The target is a UPF0033 domain-containing protein from Caldisphaera, possibly a single domain of it.

Target sequence: MKKIDLTNLDCPEPMVLAYRELSKLDQGEEVEIIMDNEDCAYSSYNLIKNSGVALVTIVNETNKLYKLHVIKLRDLRNSMFAL

Starting nanobody, numbered sequentially rather than by an antibody scheme: EVQLVESGGGLVQPGRSLTLSCAASGFTVSSDLTGWYRQAPGKQRELVAAIFLDFLQYADSVKGRFTISRDNAKNSIYLQMNSLRPEDTALYYCAALSVDTMRWYWGQGTQVTVSS

Predicted starting complex, target first:
């Protein structure tokens, strides 16, 4: 599972990087994303959740660390392709 | 080439309002991160407000007073600044971060001065 450290960055830059990483994932791939800003972490969670292309969970660890676990959704043949 | 052109700065009394405008060319404001940063003398440049897709970010010091908005038809972003305070005095920059390249672009800045 790929791990991406987006700590020590000023919001909103981590959101853009998380979005870019989501776009690189193949169906079924998983990534863990780590952030240290609450607003950016929850905004990124909502961005990914509302995208419709991935499952995402968020966990608040101690010391203001936030871990997002992202799973790229399986491609549904009828809904995901322009053939 | 990407260009960002700010306008709307000026000298105003405390408690008044200003609207900043930023006209963008060479990219689409709806698809990249865009926003406003400011730098007061002797301080680091700081985020004021940003918009990316449907998500908004504000500095705590401006929440409830400033509003960022986007006009996709004019490829422009705006900052409505209400209830201005002397501590809002700064050079205000329009900025963009390209999702495709992760390159930042900056305007030349517009001065906002809040003084009695």
């Amino acid at each position: 599972m790929k791990k991406i450290d987006l700590t020590n960055l000023d919001c909103p830059e981590p959101m853009v990087l998380a979005y870019r990483e989501l776009s690189k994932l193949d169906q079924g791939e998983e990534v863990e994303i780590i952030m240290d800003n609450e607003d950016c972490a929850y905004s990124s969670y909502n961005l990914i959740k509302n995208s419709g292309v991935a499952l995402v969970t968020i966990v608040n660890e101690t010391n203001k660390l936030y871990k997002l676990h992202v799973i790229k959704l399986r491609d549904l043949r009828n809904s995901m392709f322009a053939l | 080439e990407v260009q960002l052109v700010e306008s709307g700065g000026g000298l105003v009394q405390p408690g008044r309002s200003l609207t900043l405008s930023c006209a963008a060319s060479g990219f689409t404001v709806s698809s990249d991160l865009t926003g406003w940063y400011r730098q007061a003398p002797g301080k680091q440049r700081e985020l004021v407000a940003a918009i990316f897709l449907d998500f908004l970010q504000y500095a705590d010091s401006v929440k409830g007073r400033f509003t960022i908005s986007r006009d996709n038809a004019k490829n422009s972003i705006y900052l409505q600044m209400n209830s201005l305070r002397p501590e809002d005095t700064a050079l205000y920059y329009c900025a963009a971060l390209s999702v495709d390249t992760m390159r930042w672009y900056w305007g030349q800045g517009t001065q906002v001065t809040v003084s009695s």

All structures and outcomes here are computed predictions that have not been tested at the bench.

The first variant carries F52->W and D100->I, and is predicted to bind about as strongly as the starting design, which stays the running best. In CDR2, F52 rests against target V16 and Y19, and the larger tryptophan also reaches M15 and L47. In CDR3, position 100 keeps its hydrogen bond to target R20, which runs through the backbone and so needs no acidic side chain. Binder L33 and W104 pick up target E13, but L53 and V99 lose target Y19 and M102 loses target V16, so the gains and losses may cancel.

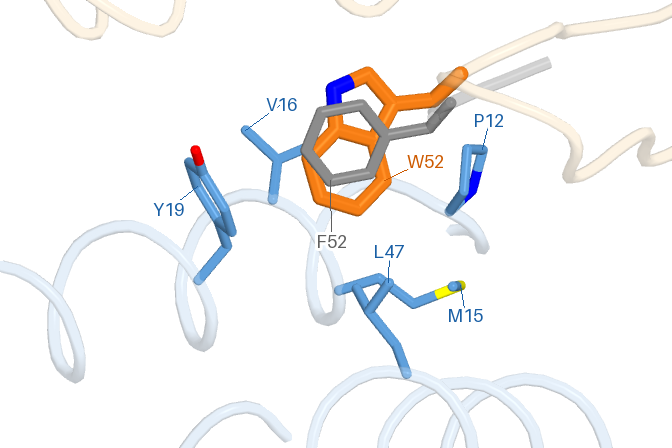
F52->W, with the old side chain in gray, the new one in orange, and target P12, M15, V16, Y19 and L47 in blue. In every panel, a dashed line is a polar contact in that particular model; the description keeps to bonds found in a majority of the models.

The complex with the F55->L and M102->V variant is modelled as about as tight as the running best, so neither mutation is kept. Leucine at CDR2 position 55 holds on to target M15 and L47 but gives up N46. Valine at CDR3 position 102 keeps target L17 and R20 but gives up V16. Neither lost contact seems to contribute much.

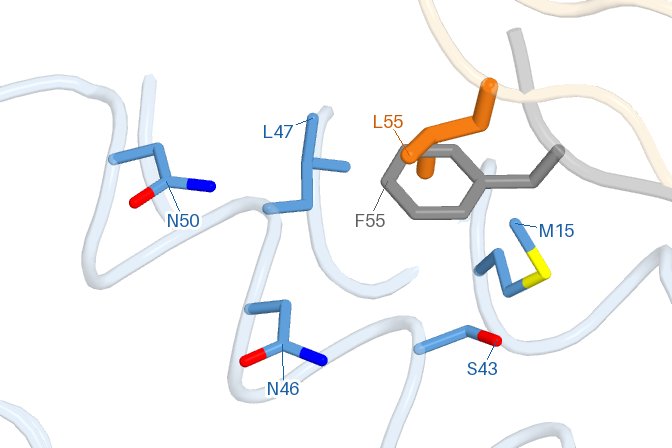
F55->L beside target M15, S43, N46, L47 and N50.

With F52->V and V99->I in place, the nanobody is expected to bind worse than the running best. Both original side chains lie against target V16 and Y19, and V99 in CDR3 also has a backbone hydrogen bond to target R20. The variant cannot be placed reliably, so its contacts are unknown. Valine may be too small to replace the ring, although the extra bulk at 99 could also be responsible.

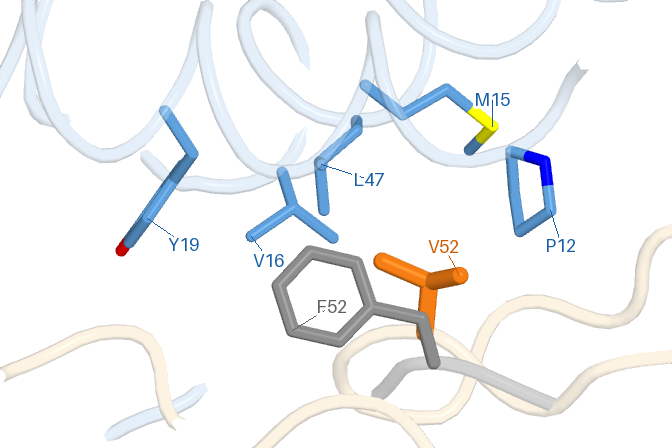
F52->V with target P12, M15, V16, Y19 and L47.

The CDR2 pair L53->F and F55->Y comes out as affinity-enhancing in the prediction and becomes the running best. L53 touches only target Y19, whereas phenylalanine extends to L47 and F81. The ring at 55 leaves target N46 and L47, keeps M15, and settles against C11, P12, D39 and S43, with a hydrogen bond to D39. Binder Q57 also gains a hydrogen bond to the backbone of target C11. A reasonable reading is that F53 covers the hydrophobic patch while the tyrosine hydroxyl finds a carboxylate partner, but the credit belongs to the pair.

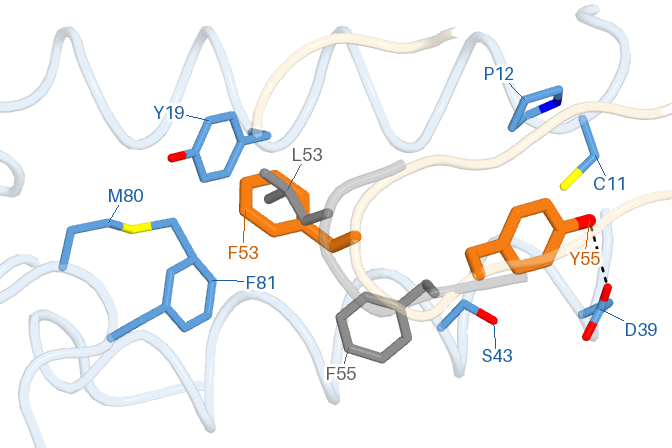
F55->Y and L53->F among target C11, P12, Y19, D39, S43, M80 and F81.

Applied to the running best, Y55->F and M102->E are predicted to disfavor binding. Without its hydroxyl, the ring at 55 stays on target C11, P12, M15 and S43 but loses D39, and binder Q57 loses its hydrogen bond. E102 trades contact with target V16 for salt bridges to R20 and K24, while coming close to the like-charged E21. Either the lost hydrogen bonds or that repulsion could outweigh the salt bridges.

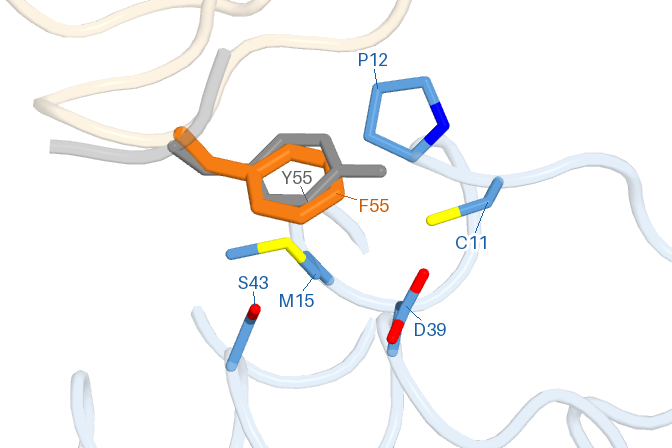
Y55->F next to target C11, P12, M15, D39 and S43.

A variant with L56->I and M102->E is computed to bind about as strongly as the running best and is not carried forward. CDR2 position 56 has no consistent contact with the target as either residue. E102 again pairs with target R20 and K24, and CDR2 gains some packing, but binder V99 loses its backbone hydrogen bond to R20. Since glutamate is tolerated here, Y55->F looks the likelier cause of the previous decline.

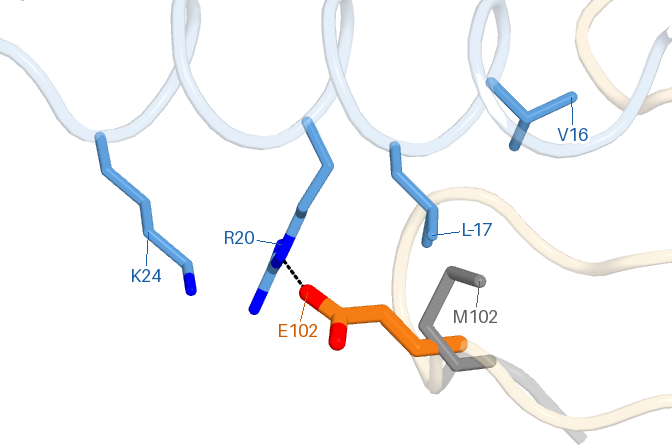
M102->E with target V16, L17, R20 and K24.

The complex with F52->A and Y55->N is predicted to be far less tight than the running best. These mutations remove the ring covering target M15, V16 and Y19, along with the ring that lies over target C11 and P12 and bonds to D39. No dependable binding arrangement emerges, plausibly because so much aromatic surface disappears at once.

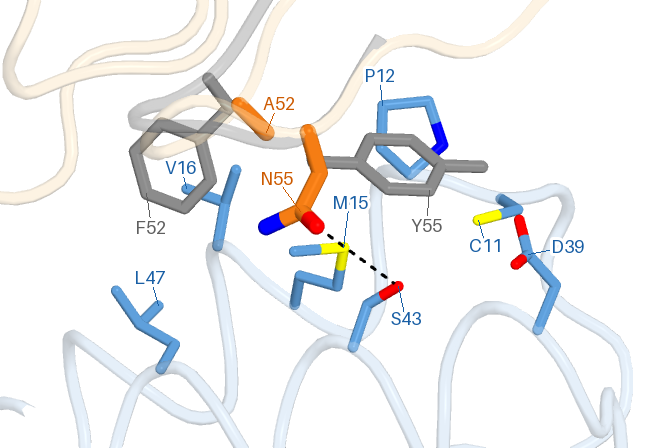
Y55->N and F52->A amid target C11, P12, M15, V16, D39, S43 and L47.

With F53->V and M102->V in place, the nanobody is expected to bind worse than the running best. V53 retains target L47 but no longer reaches Y19 or F81, and V102 retains target L17 and R20 but not V16. Binder F52 picks up target L47 and binder L97 picks up target E13, apparently without making up the difference.

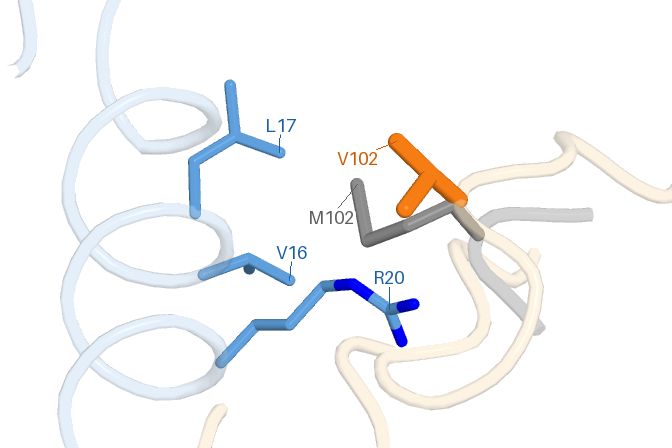
M102->V beside target V16, L17 and R20.

The combination of F53->V and M102->T is classed as roughly neutral for predicted affinity, leaving the running best unchanged. V53 again keeps only target L47, and T102 touches target L17 and R20 just as valine does. The contacts do not explain why this variant fares differently from the previous one. A polar side chain may simply sit more comfortably beside the target's arginine.

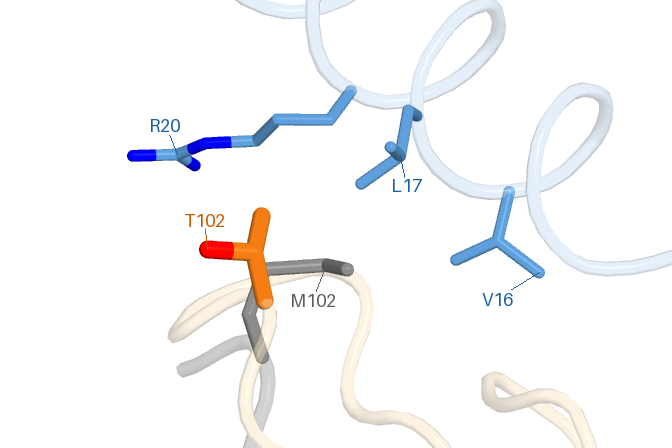
M102->T beside target V16, L17 and R20.

Making D32->N and M102->E is predicted to favor binding, and both join the running best. E102 gives up methionine's contact with target V16, stays against L17 and R20, and forms a salt bridge with R20. Binder F52 gains target L47, and binder L97 gains target E13. Position 32 in CDR1 makes no lasting contact before or after. Because M102->E is neutral alongside L56->I, the salt bridge alone is not a sufficient explanation. Removing the negative charge at 32 may offset the one added at 102.

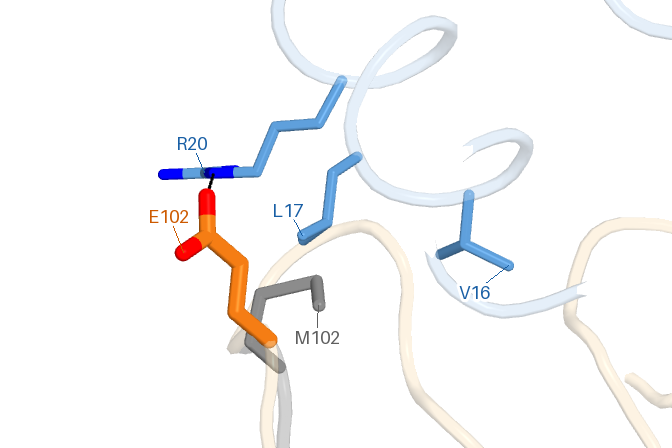
M102->E next to target V16, L17 and R20.

Next come A50->M and Q57->E, giving a nanobody predicted to bind far more weakly than the running best. CDR2 position 50 only grazes target P12 with either side chain. E57 loses glutamine's hydrogen bond to the backbone of target C11, and binder Y55 comes away from both C11 and D39. Glutamate lacks the amide's hydrogen bond donor and may be repelled by the target's D39, though a cost from the bulkier M50 cannot be excluded.

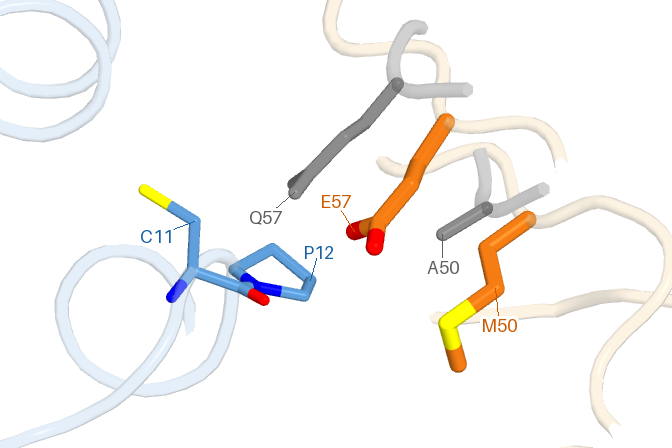
Q57->E and A50->M with target C11 and P12.

The complex with Q57->W and V99->G is modelled as much less tight than the running best, and its geometry is too uncertain to read. Tryptophan puts a large ring where glutamine bonds to target C11. Glycine removes the side chain that lies against target Y19 and R20, and may also loosen CDR3. Either mutation could do the damage.

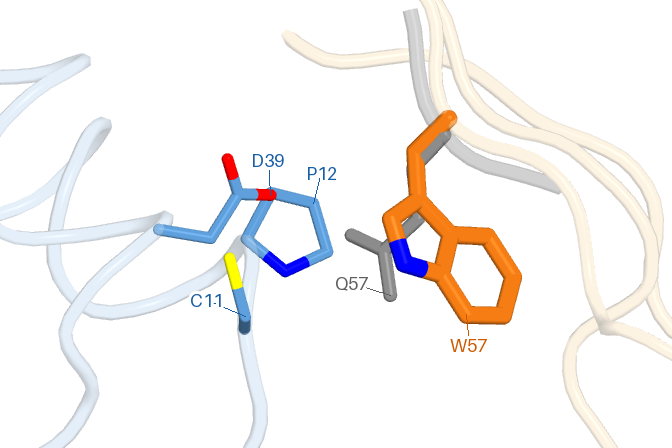
Q57->W, with the variant laid onto the earlier design's pose, near target C11, P12 and D39.

With S98->L and D100->E in CDR3, the nanobody is expected to bind better, and this variant becomes the running best. Position 98 only brushes target V16 as either serine or leucine, and position 100 keeps the same backbone hydrogen bond to target R20, so the contacts do not account for the gain. A change in the loop's preferred shape or a better-placed charge near R20 is possible, but both are guesses.

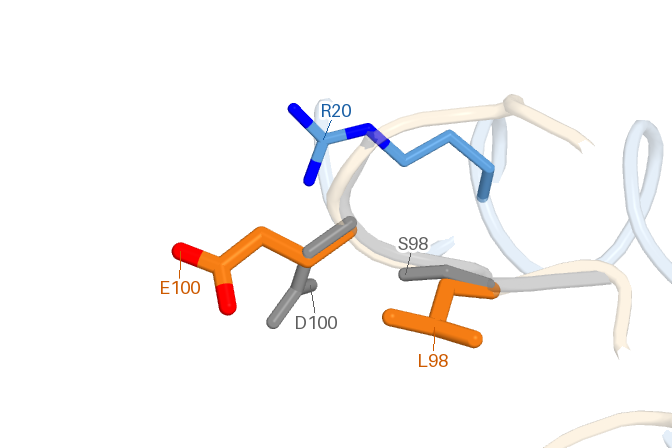
D100->E and S98->L with target R20.

The pair Y55->N and E100->W falls in the strongly affinity-reducing class by prediction. Asparagine keeps only target M15, dropping C11, P12, S43 and the hydrogen bond to D39, and binder Q57 loses its bond to target C11. W100 leans on target R20 but no longer makes the backbone hydrogen bond. Asparagine can donate a hydrogen bond, but it is probably too short to deliver one where tyrosine does.

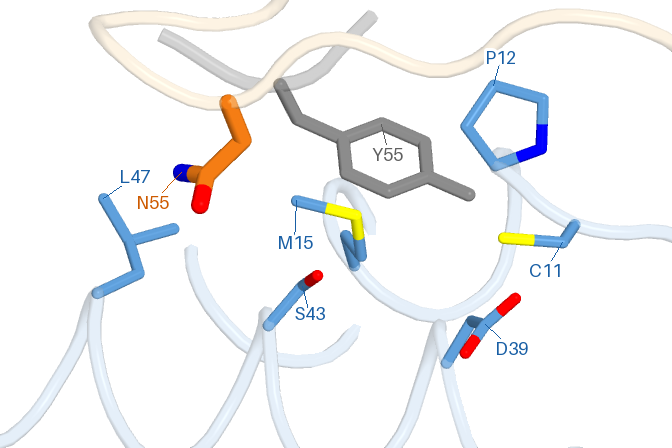
Y55->N among target C11, P12, M15, D39, S43 and L47.

Applied to the running best, Y55->I and L98->V are computed to disfavor binding heavily. Isoleucine touches target M15 and S43 but loses C11, P12 and D39, while V98 loses leucine's faint contact with target V16. The larger structural change is at 55, which suggests that hydrophobicity alone cannot stand in for a long, flat side chain with a polar tip.

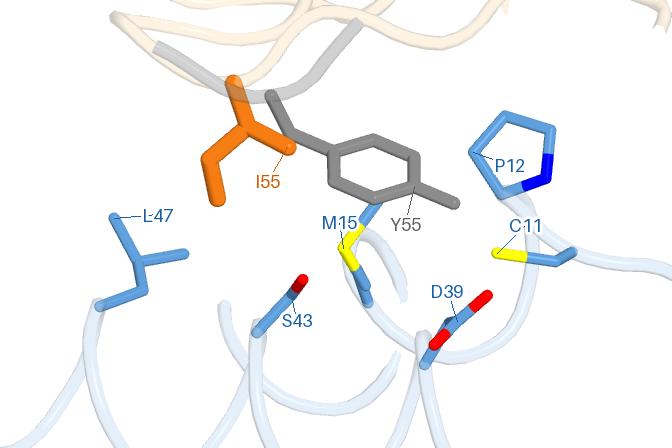
Y55->I among target C11, P12, M15, D39, S43 and L47.

The variant with Y55->F and L98->S is predicted to bind more weakly than the running best. Both mutations restore starting residues. F55 preserves the packing against target C11, P12, M15 and S43 but loses D39, and S98 makes no sustained contact. The drop is smaller than in the variants with asparagine or isoleucine at 55, consistent with the ring doing part of the work and the hydroxyl adding to it.

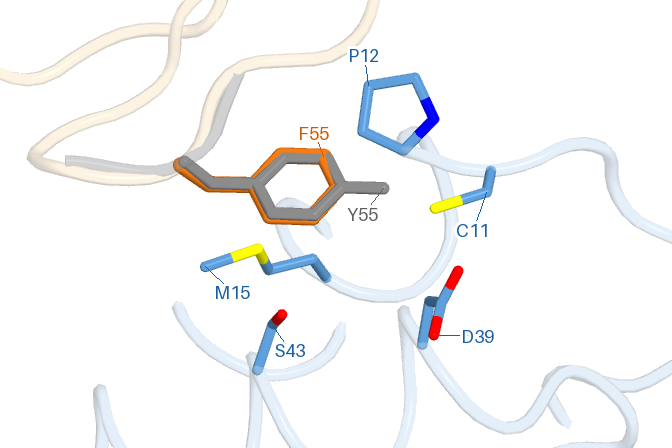
Y55->F beside target C11, P12, M15, D39 and S43.

The complex with F52->Y and Y55->F is predicted to be far less tight than the running best. In effect, a hydroxyl moves from one ring to the other. Y52 keeps target M15, V16 and L47 but loses Y19. F55 still touches target D39 but cannot hydrogen bond to it, and binder Q57 loses its bond to target C11. The fall is larger than in the other Y55->F variants, hinting that a hydroxyl suits the hydrophobic surroundings of 52 poorly.

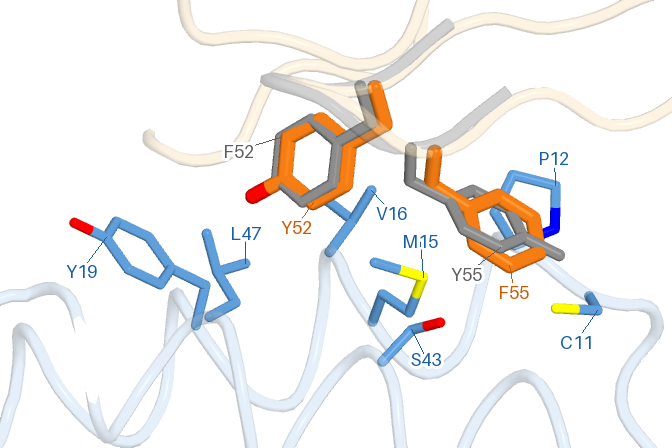
Y55->F and F52->Y with target C11, P12, M15, V16, Y19, S43 and L47.

With F53->G and Y55->I in place, the nanobody is expected to bind much worse than the running best. Glycine abandons target Y19 and L47 and only skims F81. I55 holds just target M15, and the hydrogen bond from binder Q57 to target C11 disappears again. Stripping this much packing from CDR2 probably explains the result, and glycine may add unwanted flexibility.

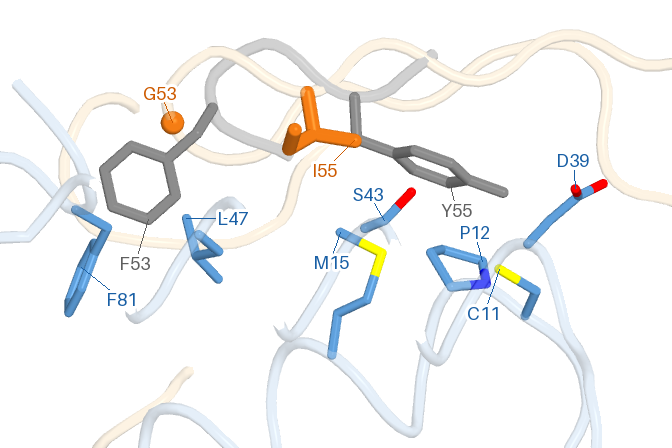
Y55->I and F53->G amid target C11, P12, M15, D39, S43, L47 and F81.

The combination of F52->M and L97->E is predicted to be strongly affinity-reducing, with no trustworthy placement on the target. In the running best, F52 sits against target M15, V16, Y19 and L47, and L97 in CDR3 lies against target E13 and V16. A flexible methionine may fill the ring's space poorly, and glutamate at 97 would bring a negative charge up to the target's E13. The two effects cannot be separated here.

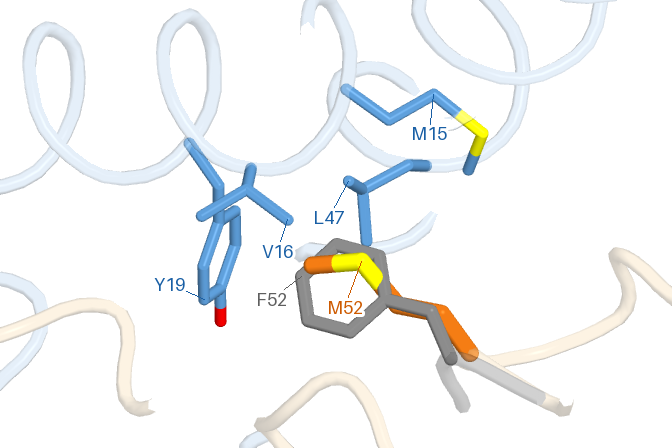
F52->M with target M15, V16, Y19 and L47.

The best design overall is the one completed by S98->L and D100->E, which also carries D32->N, L53->F, F55->Y and M102->E. It is predicted to bind far better than the starting nanobody, with moderate confidence in the modelled interface.

Its sequence is: EVQLVESGGGLVQPGRSLTLSCAASGFTVSSNLTGWYRQAPGKQRELVAAIFFDYLQYADSVKGRFTISRDNAKNSIYLQMNSLRPEDTALYYCAALLVETERWYWGQGTQVTVSS

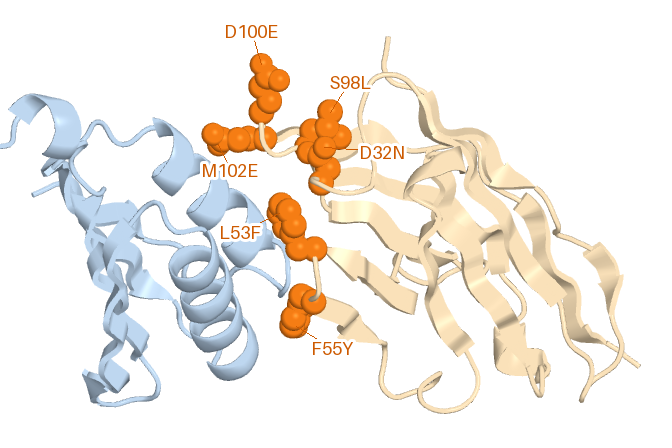
The whole final complex, with the target in pale blue, the binder in pale orange, and side chains that differ from the start as orange spheres.

For this target, the predictions favor an aromatic CDR2. Phenylalanines at binder positions 52 and 53 cover the hydrophobic patch formed by target M15, V16, Y19 and L47, and tryptophan also appears tolerated at 52. Tyrosine at 55 has the most consistent support: its ring lies over target C11, P12 and M15, its hydroxyl reaches D39, and every variant replacing it fares worse, although always with another mutation present. Glutamine at 57 adds a neutral hydrogen bonding partner for the backbone of target C11, while binder L33 and A50 supply nonpolar packing on target P12.

In CDR3, the predictions favor aliphatic side chains at 97 and 99, against target E13 and V16 and target Y19 and R20 respectively. They also favor keeping the backbone hydrogen bond from 100 to target R20. Position 102 is more permissive, with glutamate forming salt bridges to target R20 and K24 in the final model. Binder N32 and L98 arrive with predicted gains but have no clear role in contact.

The changes to avoid, as far as paired mutations can show, are shrinking the rings at 52 and 55, dropping the hydroxyl at 55 or adding one at 52, glycine at 53 or 99, bulky replacements at 50 or 57, and acidic side chains at 57 or 97, near the target's own D39 and E13.